Side-chain replacements in a nanobody against a fungal cyanovirin-N domain

The target is a fungal cyanovirin-N domain-containing protein.

Target sequence: MSNYSQSAEAFELVDGHILRCNCRNMNGDYVPSELDLDTIIGNNDGQFAWGGQGWSQGAGNPNLEEGWRLTADLPGSDGGPRDRATIDLNEKIGNENGQLVYSG

Starting nanobody, numbered sequentially like the target: QVKLQQSGGGLVQPGGSLRLSCAASESIANFAFAGWYRQAPGNQRELVATIDSGGETEYADSVKGRFTISRDNAKNTVYLQMNNLEPGDTAVYYCNLVLRISKYLRVRYWGQGTQVTVSS

In silico complex, binder last:
């Protein structure tokens, strides 16, 4: 668990796929950082997949719940609907001195 | 992707020295952060030493004055020099490197671990 949300605030999902928040640095100041979730998460048959890319293509109603839970309506591989997908971004995203960092 | 290859561990008597190496498969000139962590059996992984891109270092209290983290960008390698080793330093040591891949992506990489054993 990399737990970025434990030392960050002002969470938002910019353009539906860019994680943005103010992350606490070593001086105790909260500074803005962004990480494009489309570079590290894909869609595998309607489910989020770490290590993939482009999850946001075709996704409906993307949302960032409680600052760390990404949810969206992801299409299946056949283009059909699936149950709403969820992924815990704290699993692999951390805060290193005010910078969002992916641990693959 | 970037791979970190660790070396330099082993068995040593109390008071001895070892130097751990962590070689990256790609350039580390754009690193944001590097560190060494350790994990003894039954314990959580704990931070030992860090060095940032500006060269600022930090150390756990238990190793201050005995351990030194350094880097050599030409060799794409991070080092941990460990002097005056004690039995309490026995653990698997892991190197850690954070690289800036792009404007929107920084990635943390871990080495495979190397055993350090300090036996009386």
């Amino acid at each position: 668990m990399s737990n970025y949300s434990q030392s960050a605030e002002a969470f938002e999902l910019v353009d539906g796929h860019i994680l943005r928040c103010n992350c606490r640095n070593m001086n105790g100041d909260y500074v803005p950082s962004e990480l494009d979730l489309d570079t590290i998460i894909g869609n595998n048959d309607g489910q989020f997949a770490w290590g993939g890319q482009g999850w946001s293509q075709g996704a409906g109603n993307p949302n960032l719940e409680e600052g760390w839970r990404l949810t969206a309506d992801l299409p299946g591989s056949d283009g059909g609907p699936r149950d709403r997908a969820t992924i815990d971004l704290n699993e692999k995203i951390g805060n290193e001195n005010g910078q969002l960092v992916y641990s693959g | 992707q970037v791979k970190l290859q660790q070396s330099g561990g082993g068995l040593v008597q109390p008071g001895g020295s070892l130097r751990l190496s962590c070689a990256a498969s790609e350039s580390i000139a754009n690193f944001a952060f590097a560190g060494w962590y350790r994990q003894a059996p039954g314990n959580q992984r704990e931070l030992v030493a860090t060095i940032d891109s500006g060269g600022e270092t930090e150390y756990a209290d238990s190793v201050k004055g005995r351990f030194t983290i350094s880097r050599d960008n030409a060799k794409n390698t991070v080092y941990l020099q460990m002097n005056n080793l004690e039995p309490g330093d026995t653990a698997v040591y892991y190197c850690n490197l954070v690289l800036r891949i792009s404007k929107y992506l920084r990635v943390r990489y871990w080495g495979q671990g190397t055993q350090v054993t300090v036996s009386s």

All structures and changes in binding described here come from computation, not experiment.

Variant 1. The binder's replacements are L to Y at position 105 and R to H at position 106, both in CDR3. L105 packs against target I40, while R106 lies on target Q99 and V101 and hydrogen-bonds to the backbone of E34, L100 and Y102. With both replacements present, the binder's hold is predicted to loosen sharply. No reliable pose emerges. Histidine may lack arginine's reach, or tyrosine may be too bulky.

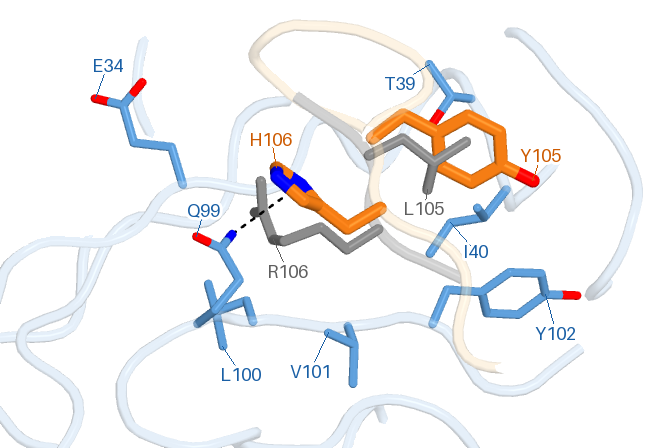
L to Y at 105 and R to H at 106 near target E34, I40 and Q99 to Y102, with old side chains gray, new ones orange and target residues blue. Dashes in these pictures mark polar contacts in a single prediction; the text goes by what most predictions agree on, which may be fewer bonds.

Variant 2. We change F to R at position 33, in CDR1, and Y to N at position 104, in CDR3. F33 rests on target E96; Y104 covers target I18, E34 and D36. The variant is expected to lose much of its affinity. R33 forms a salt bridge with E96 and N104 keeps a backbone bond to D36, but the packing on I18 and E34 disappears, as do two hydrogen bonds from binder R106. The new charge pair probably cannot offset these losses.

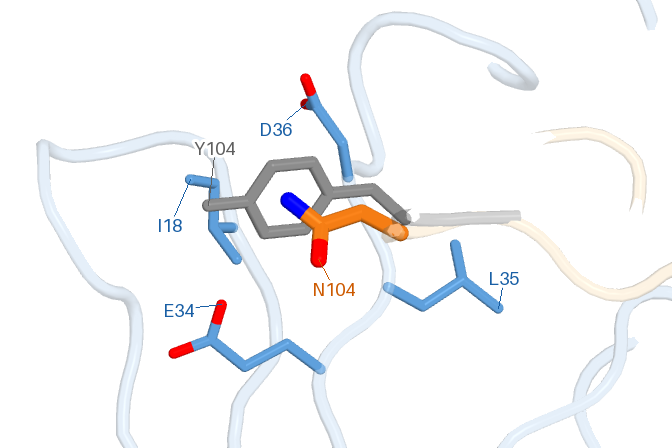
Y to N at 104 beside target I18, E34, L35 and D36.

Variant 3. Next come Y to S at position 104 and L to A at position 105, residues that pack on target I18, E34, D36 and I40. Modelled association is strongly disfavored relative to the starting design. The binder finds no dependable placement, plausibly because two small side chains bury too little surface.

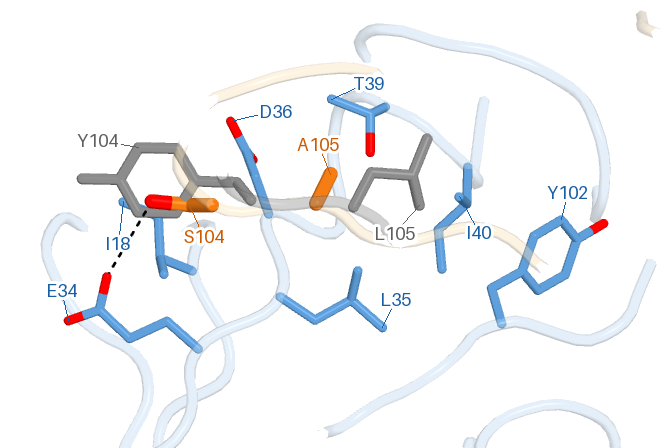
Y to S at 104 and L to A at 105 near target I18, D36 and I40.

Variant 4. Here we make L to F at position 105, next to target I40, and R to K at position 106, along target Q99 to Y102. The predicted grip is far looser than before, and the pose is uncertain. Lysine keeps the charge but lacks arginine's spread of hydrogen-bond donors; the ring at 105 could equally be responsible.

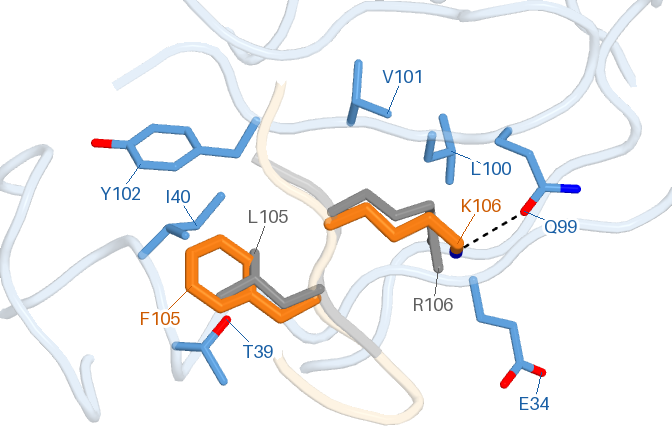
L to F at 105 and R to K at 106 near target I40, Q99 and V101.

Variant 5. The replacements are E to N at position 58, in CDR2, and V to I at position 107, in CDR3. The old residues touch target M26 and Y102, respectively. The variant shows improved computed binding and becomes the working design. Both new residues keep those partners, and binder T50 now meets M26. Shedding a charge beside methionine or enlarging a nonpolar side chain may help, but we cannot separate the two.

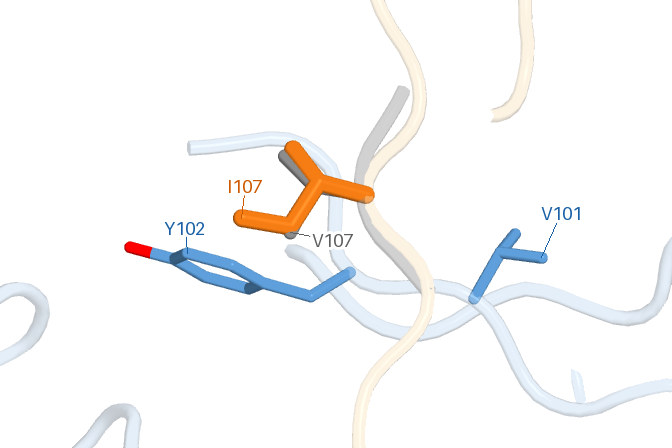
V to I at 107 beside target V101 and Y102.

Variant 6. In CDR1 we change A to P at position 32 and F to Y at position 33. A32 grazes target Q99, and F33 now lies against target M26, E96 and N97. With this pair, the hold is predicted to tighten, and both replacements join the working design. Y33 hydrogen-bonds to E96, as does binder N96, while framework residues Y37 and L47 pack on E96 and M26. Binder R106 gives up its bonds to E34 and L100, and I107 eases away from Y102. The new hydroxyl likely suits the carboxylate; P32 makes no lasting contact but may stiffen the loop.

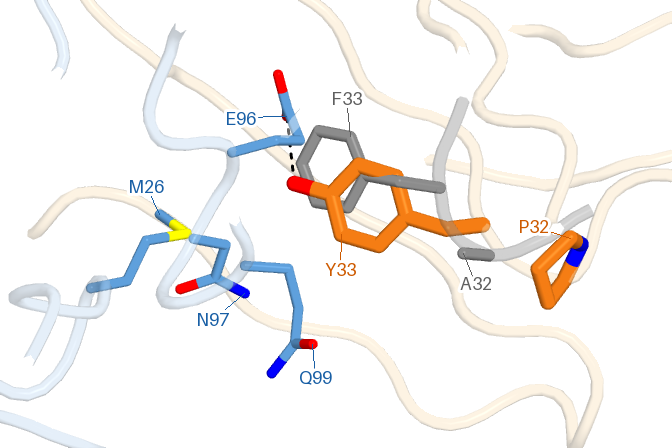
A to P at 32 and F to Y at 33 near target M26, E96, N97 and Q99.

Variant 7. We try Y to S at position 33 and R to F at position 108, in CDR3. Y33 hydrogen-bonds to target E96. R108 forms a salt bridge with the same glutamate, packs on target V101 and bonds to S103 and the Y102 backbone. The expected loss of affinity is large, and no credible pose remains. Serine is probably too short to reach E96, and phenylalanine cannot pair with its charge.

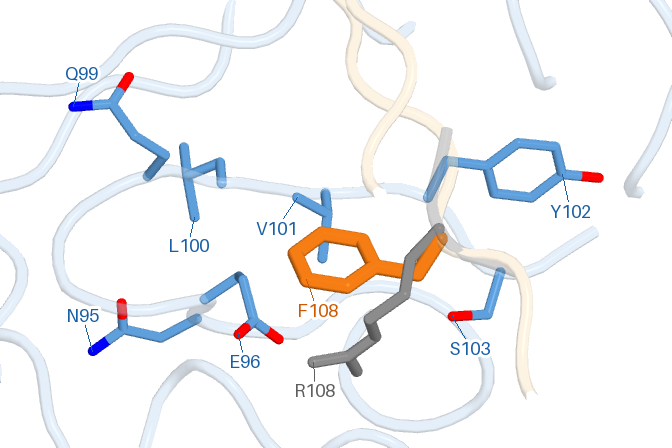
R to F at 108, laid onto the working design's pose, near target E96, V101 and S103.

Variant 8. The replacements are Y to F at position 59, a CDR2 residue that only brushes target M26, and R to K at position 108, the salt-bridge partner of target E96. Association is strongly disfavored in the prediction. F59 remains peripheral, and K108 keeps the salt bridge but loses the hydrogen bond to target S103. Charge alone may be insufficient here, although the missing hydroxyl at 59 could also matter.

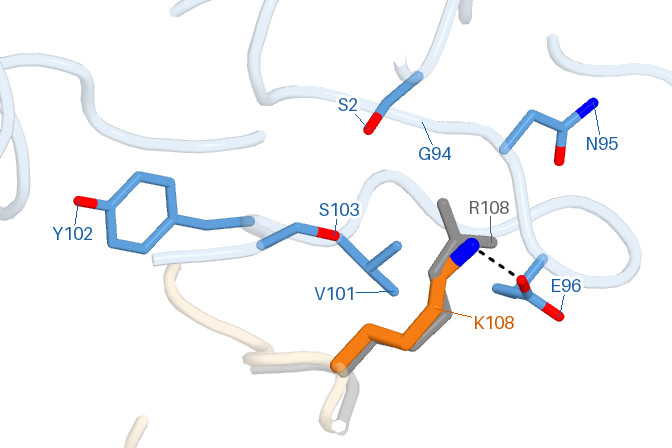
R to K at 108 near target E96, V101, Y102 and S103.

Variant 9. We combine Y to H at position 59, at the edge of target M26, with V to T at position 98, a CDR3 residue packed on target E96 and V101. The modelled grip is much looser. H59 stays marginal, while T98 trades its packing for a hydrogen bond to E96. Binder Y33 switches its bond from E96 to N97, and Y37 loses its packing on E96. The added hydroxyl seems to disturb the arrangement around the glutamate.

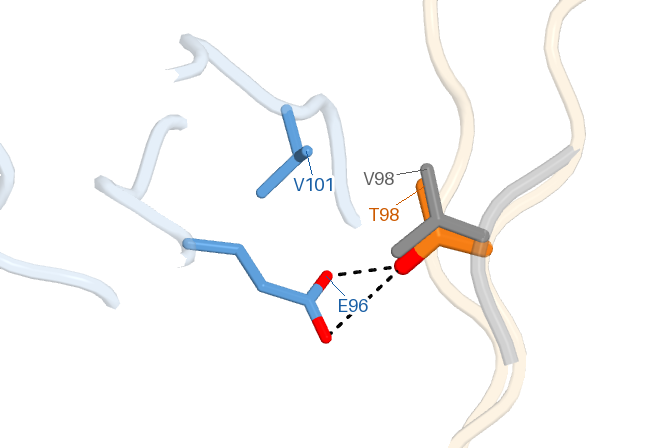
V to T at 98 beside target E96 and V101.

Variant 10. The changes are Y to F at position 33, which bonds to target E96, and N to I at position 58, which lightly touches target M26 and N27. The variant shows reduced predicted binding. I58 packs on M26, but F33 has no steady contact, suggesting that the hydroxyl helps hold this ring against the target.

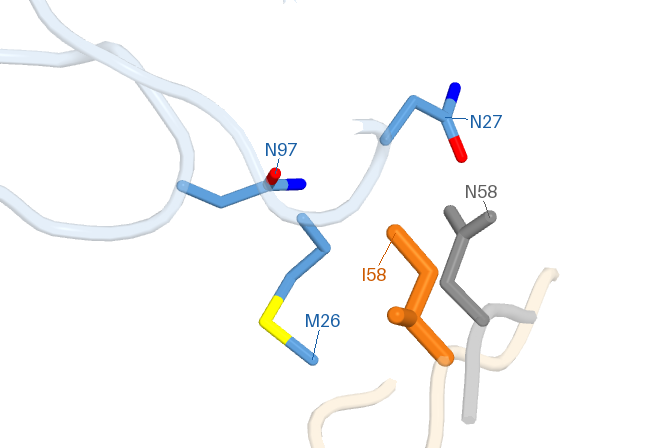
N to I at 58 near target M26, N27 and N97.

Variant 11. We make Y to P at position 33 and R to H at position 108, where both old side chains engage target E96. With these in place, the hold is expected to loosen greatly. No trustworthy pose is found. Proline offers no hydrogen-bond donor and histidine is short and mostly neutral, so E96 probably loses two partners.

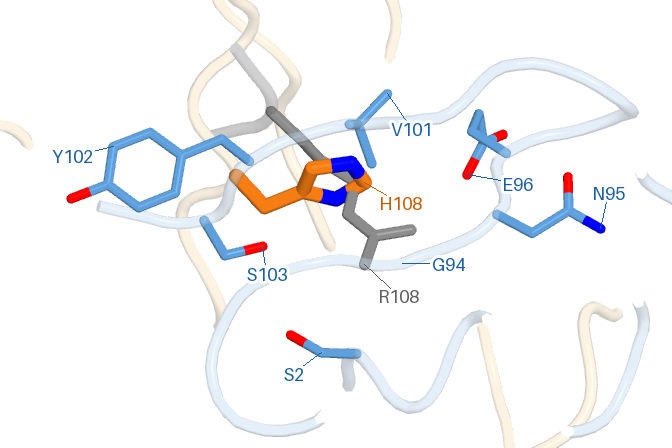
R to H at 108 near target E96, V101 and S103.

Variant 12. Next are V to I at position 98, against target E96 and V101, and I to V at position 107, in slight contact with target Y102. The variant is predicted to lose affinity heavily. Both new residues pack on those partners, yet binder Y37 leaves E96 and L47 leaves M26. The extra carbon at 98 may prop the surfaces apart, though the reversal at 107 may contribute.

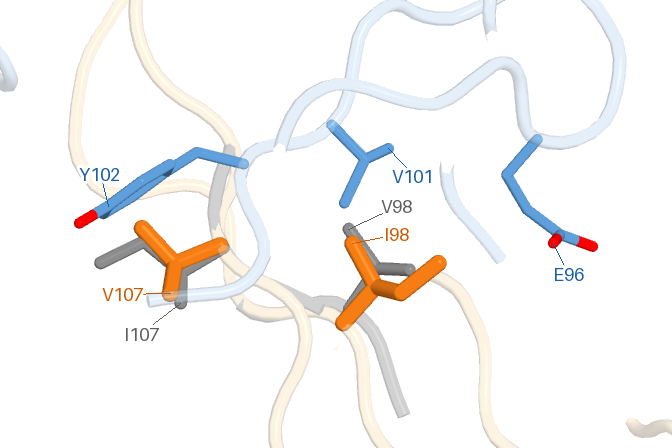
V to I at 98 and I to V at 107 near target E96, V101 and Y102.

Variant 13. We change R to I at position 106 and I to F at position 107. R106 now bonds to target Q99 and the Y102 backbone and packs on V101; I107 skims Y102. Computed association is heavily disfavored, with no settled pose. Isoleucine cannot supply the side-chain bond to Q99, and the larger ring may crowd Y102.

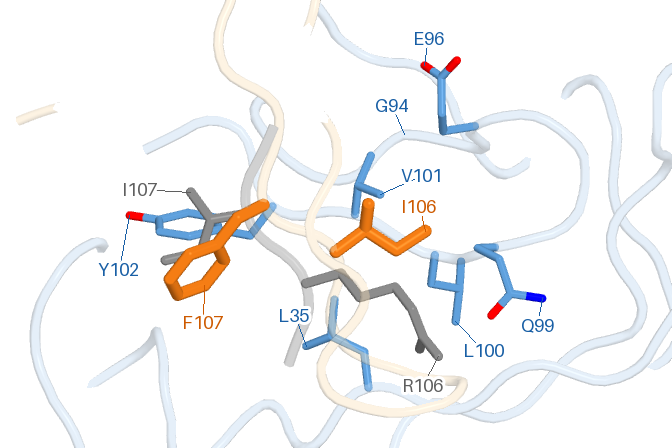
R to I at 106 and I to F at 107, laid onto the working design's pose, near target Q99, V101 and Y102.

Variant 14. The replacements are T to N at position 50, in CDR2, and L to W at position 105. T50 lightly meets target M26 and N97, and L105 just reaches target T39, I40 and Y102. The predicted grip is far looser, and the placement is unreliable. Such faint contacts do not explain the drop, though tryptophan may simply not fit.

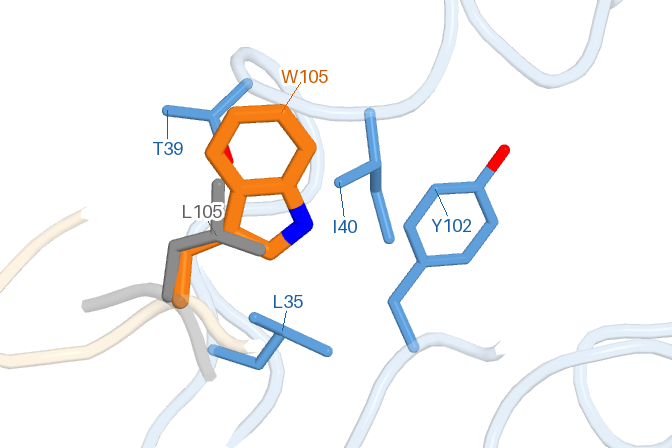
L to W at 105 near target L35, T39, I40 and Y102.

Variant 15. We pair Y to L at position 33, on target E96 and N97, with Y to F at position 104, on target I18, E34 and D36. The variant shows weaker modelled binding. F104 preserves the tyrosine's contacts, whereas L33 packs on E96 without a hydrogen bond. Position 33 is therefore the likelier cause.

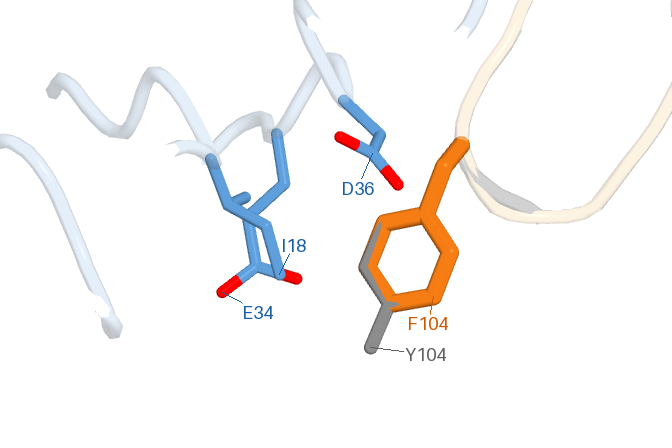
Y to F at 104 beside target I18, E34 and D36.

Variant 16. In CDR2 we change N to H at position 58 and Y to L at position 59, both at the fringe of target M26. With this pair, the hold is predicted to loosen markedly. H58 packs on M26 and L59 drifts out of contact. Farther away, binder Y33 loses its bond to target E96 and Y37 its packing there, suggesting that changes at the rim can shift the center.

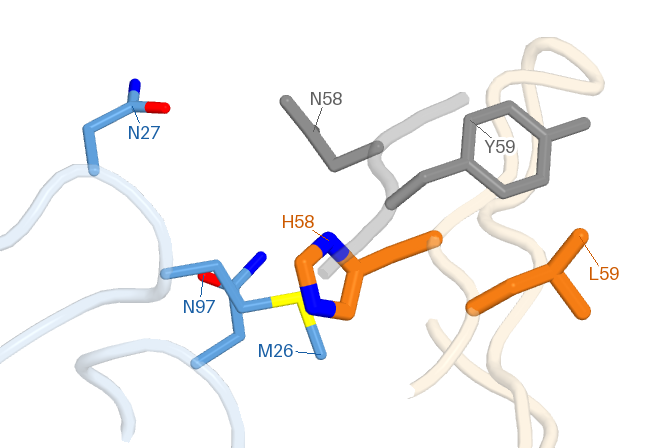
N to H at 58 and Y to L at 59 near target M26, N27 and N97.

The best design overall is variant 6, carrying A to P at 32, F to Y at 33, E to N at 58 and V to I at 107. It is predicted to bind far better than the start, with a confidently modelled interface.

Final sequence: QVKLQQSGGGLVQPGGSLRLSCAASESIANFPYAGWYRQAPGNQRELVATIDSGGETNYADSVKGRFTISRDNAKNTVYLQMNNLEPGDTAVYYCNLVLRISKYLRIRYWGQGTQVTVSS

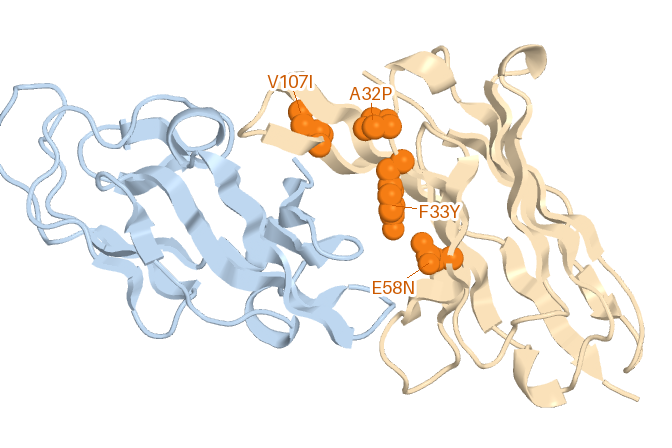
The final complex, with the target pale blue, the binder pale orange and the side chains that differ from the start as orange spheres.

The predictions favor surrounding target E96 with hydrogen-bond donors, here binder Y33, Y37 and N96, together with a salt bridge from R108. Along the target strand from Q99 to Y102, they favor arginines at binder positions 106 and 108, which pack on V101, pair with the Y102 backbone and reach Q99 and S103. Compact, nonpolar V98 fits between target E96 and V101. An aromatic ring at binder position 104 covers target I18, E34 and D36, and binder L47 covers target M26.

The predictions disfavor variants that remove the tyrosine at 33, replace either arginine (even with lysine), shrink 104, put an aromatic ring at 105, or alter V98 or Y59. Because every variant carries two replacements, these preferences for single positions remain inferences.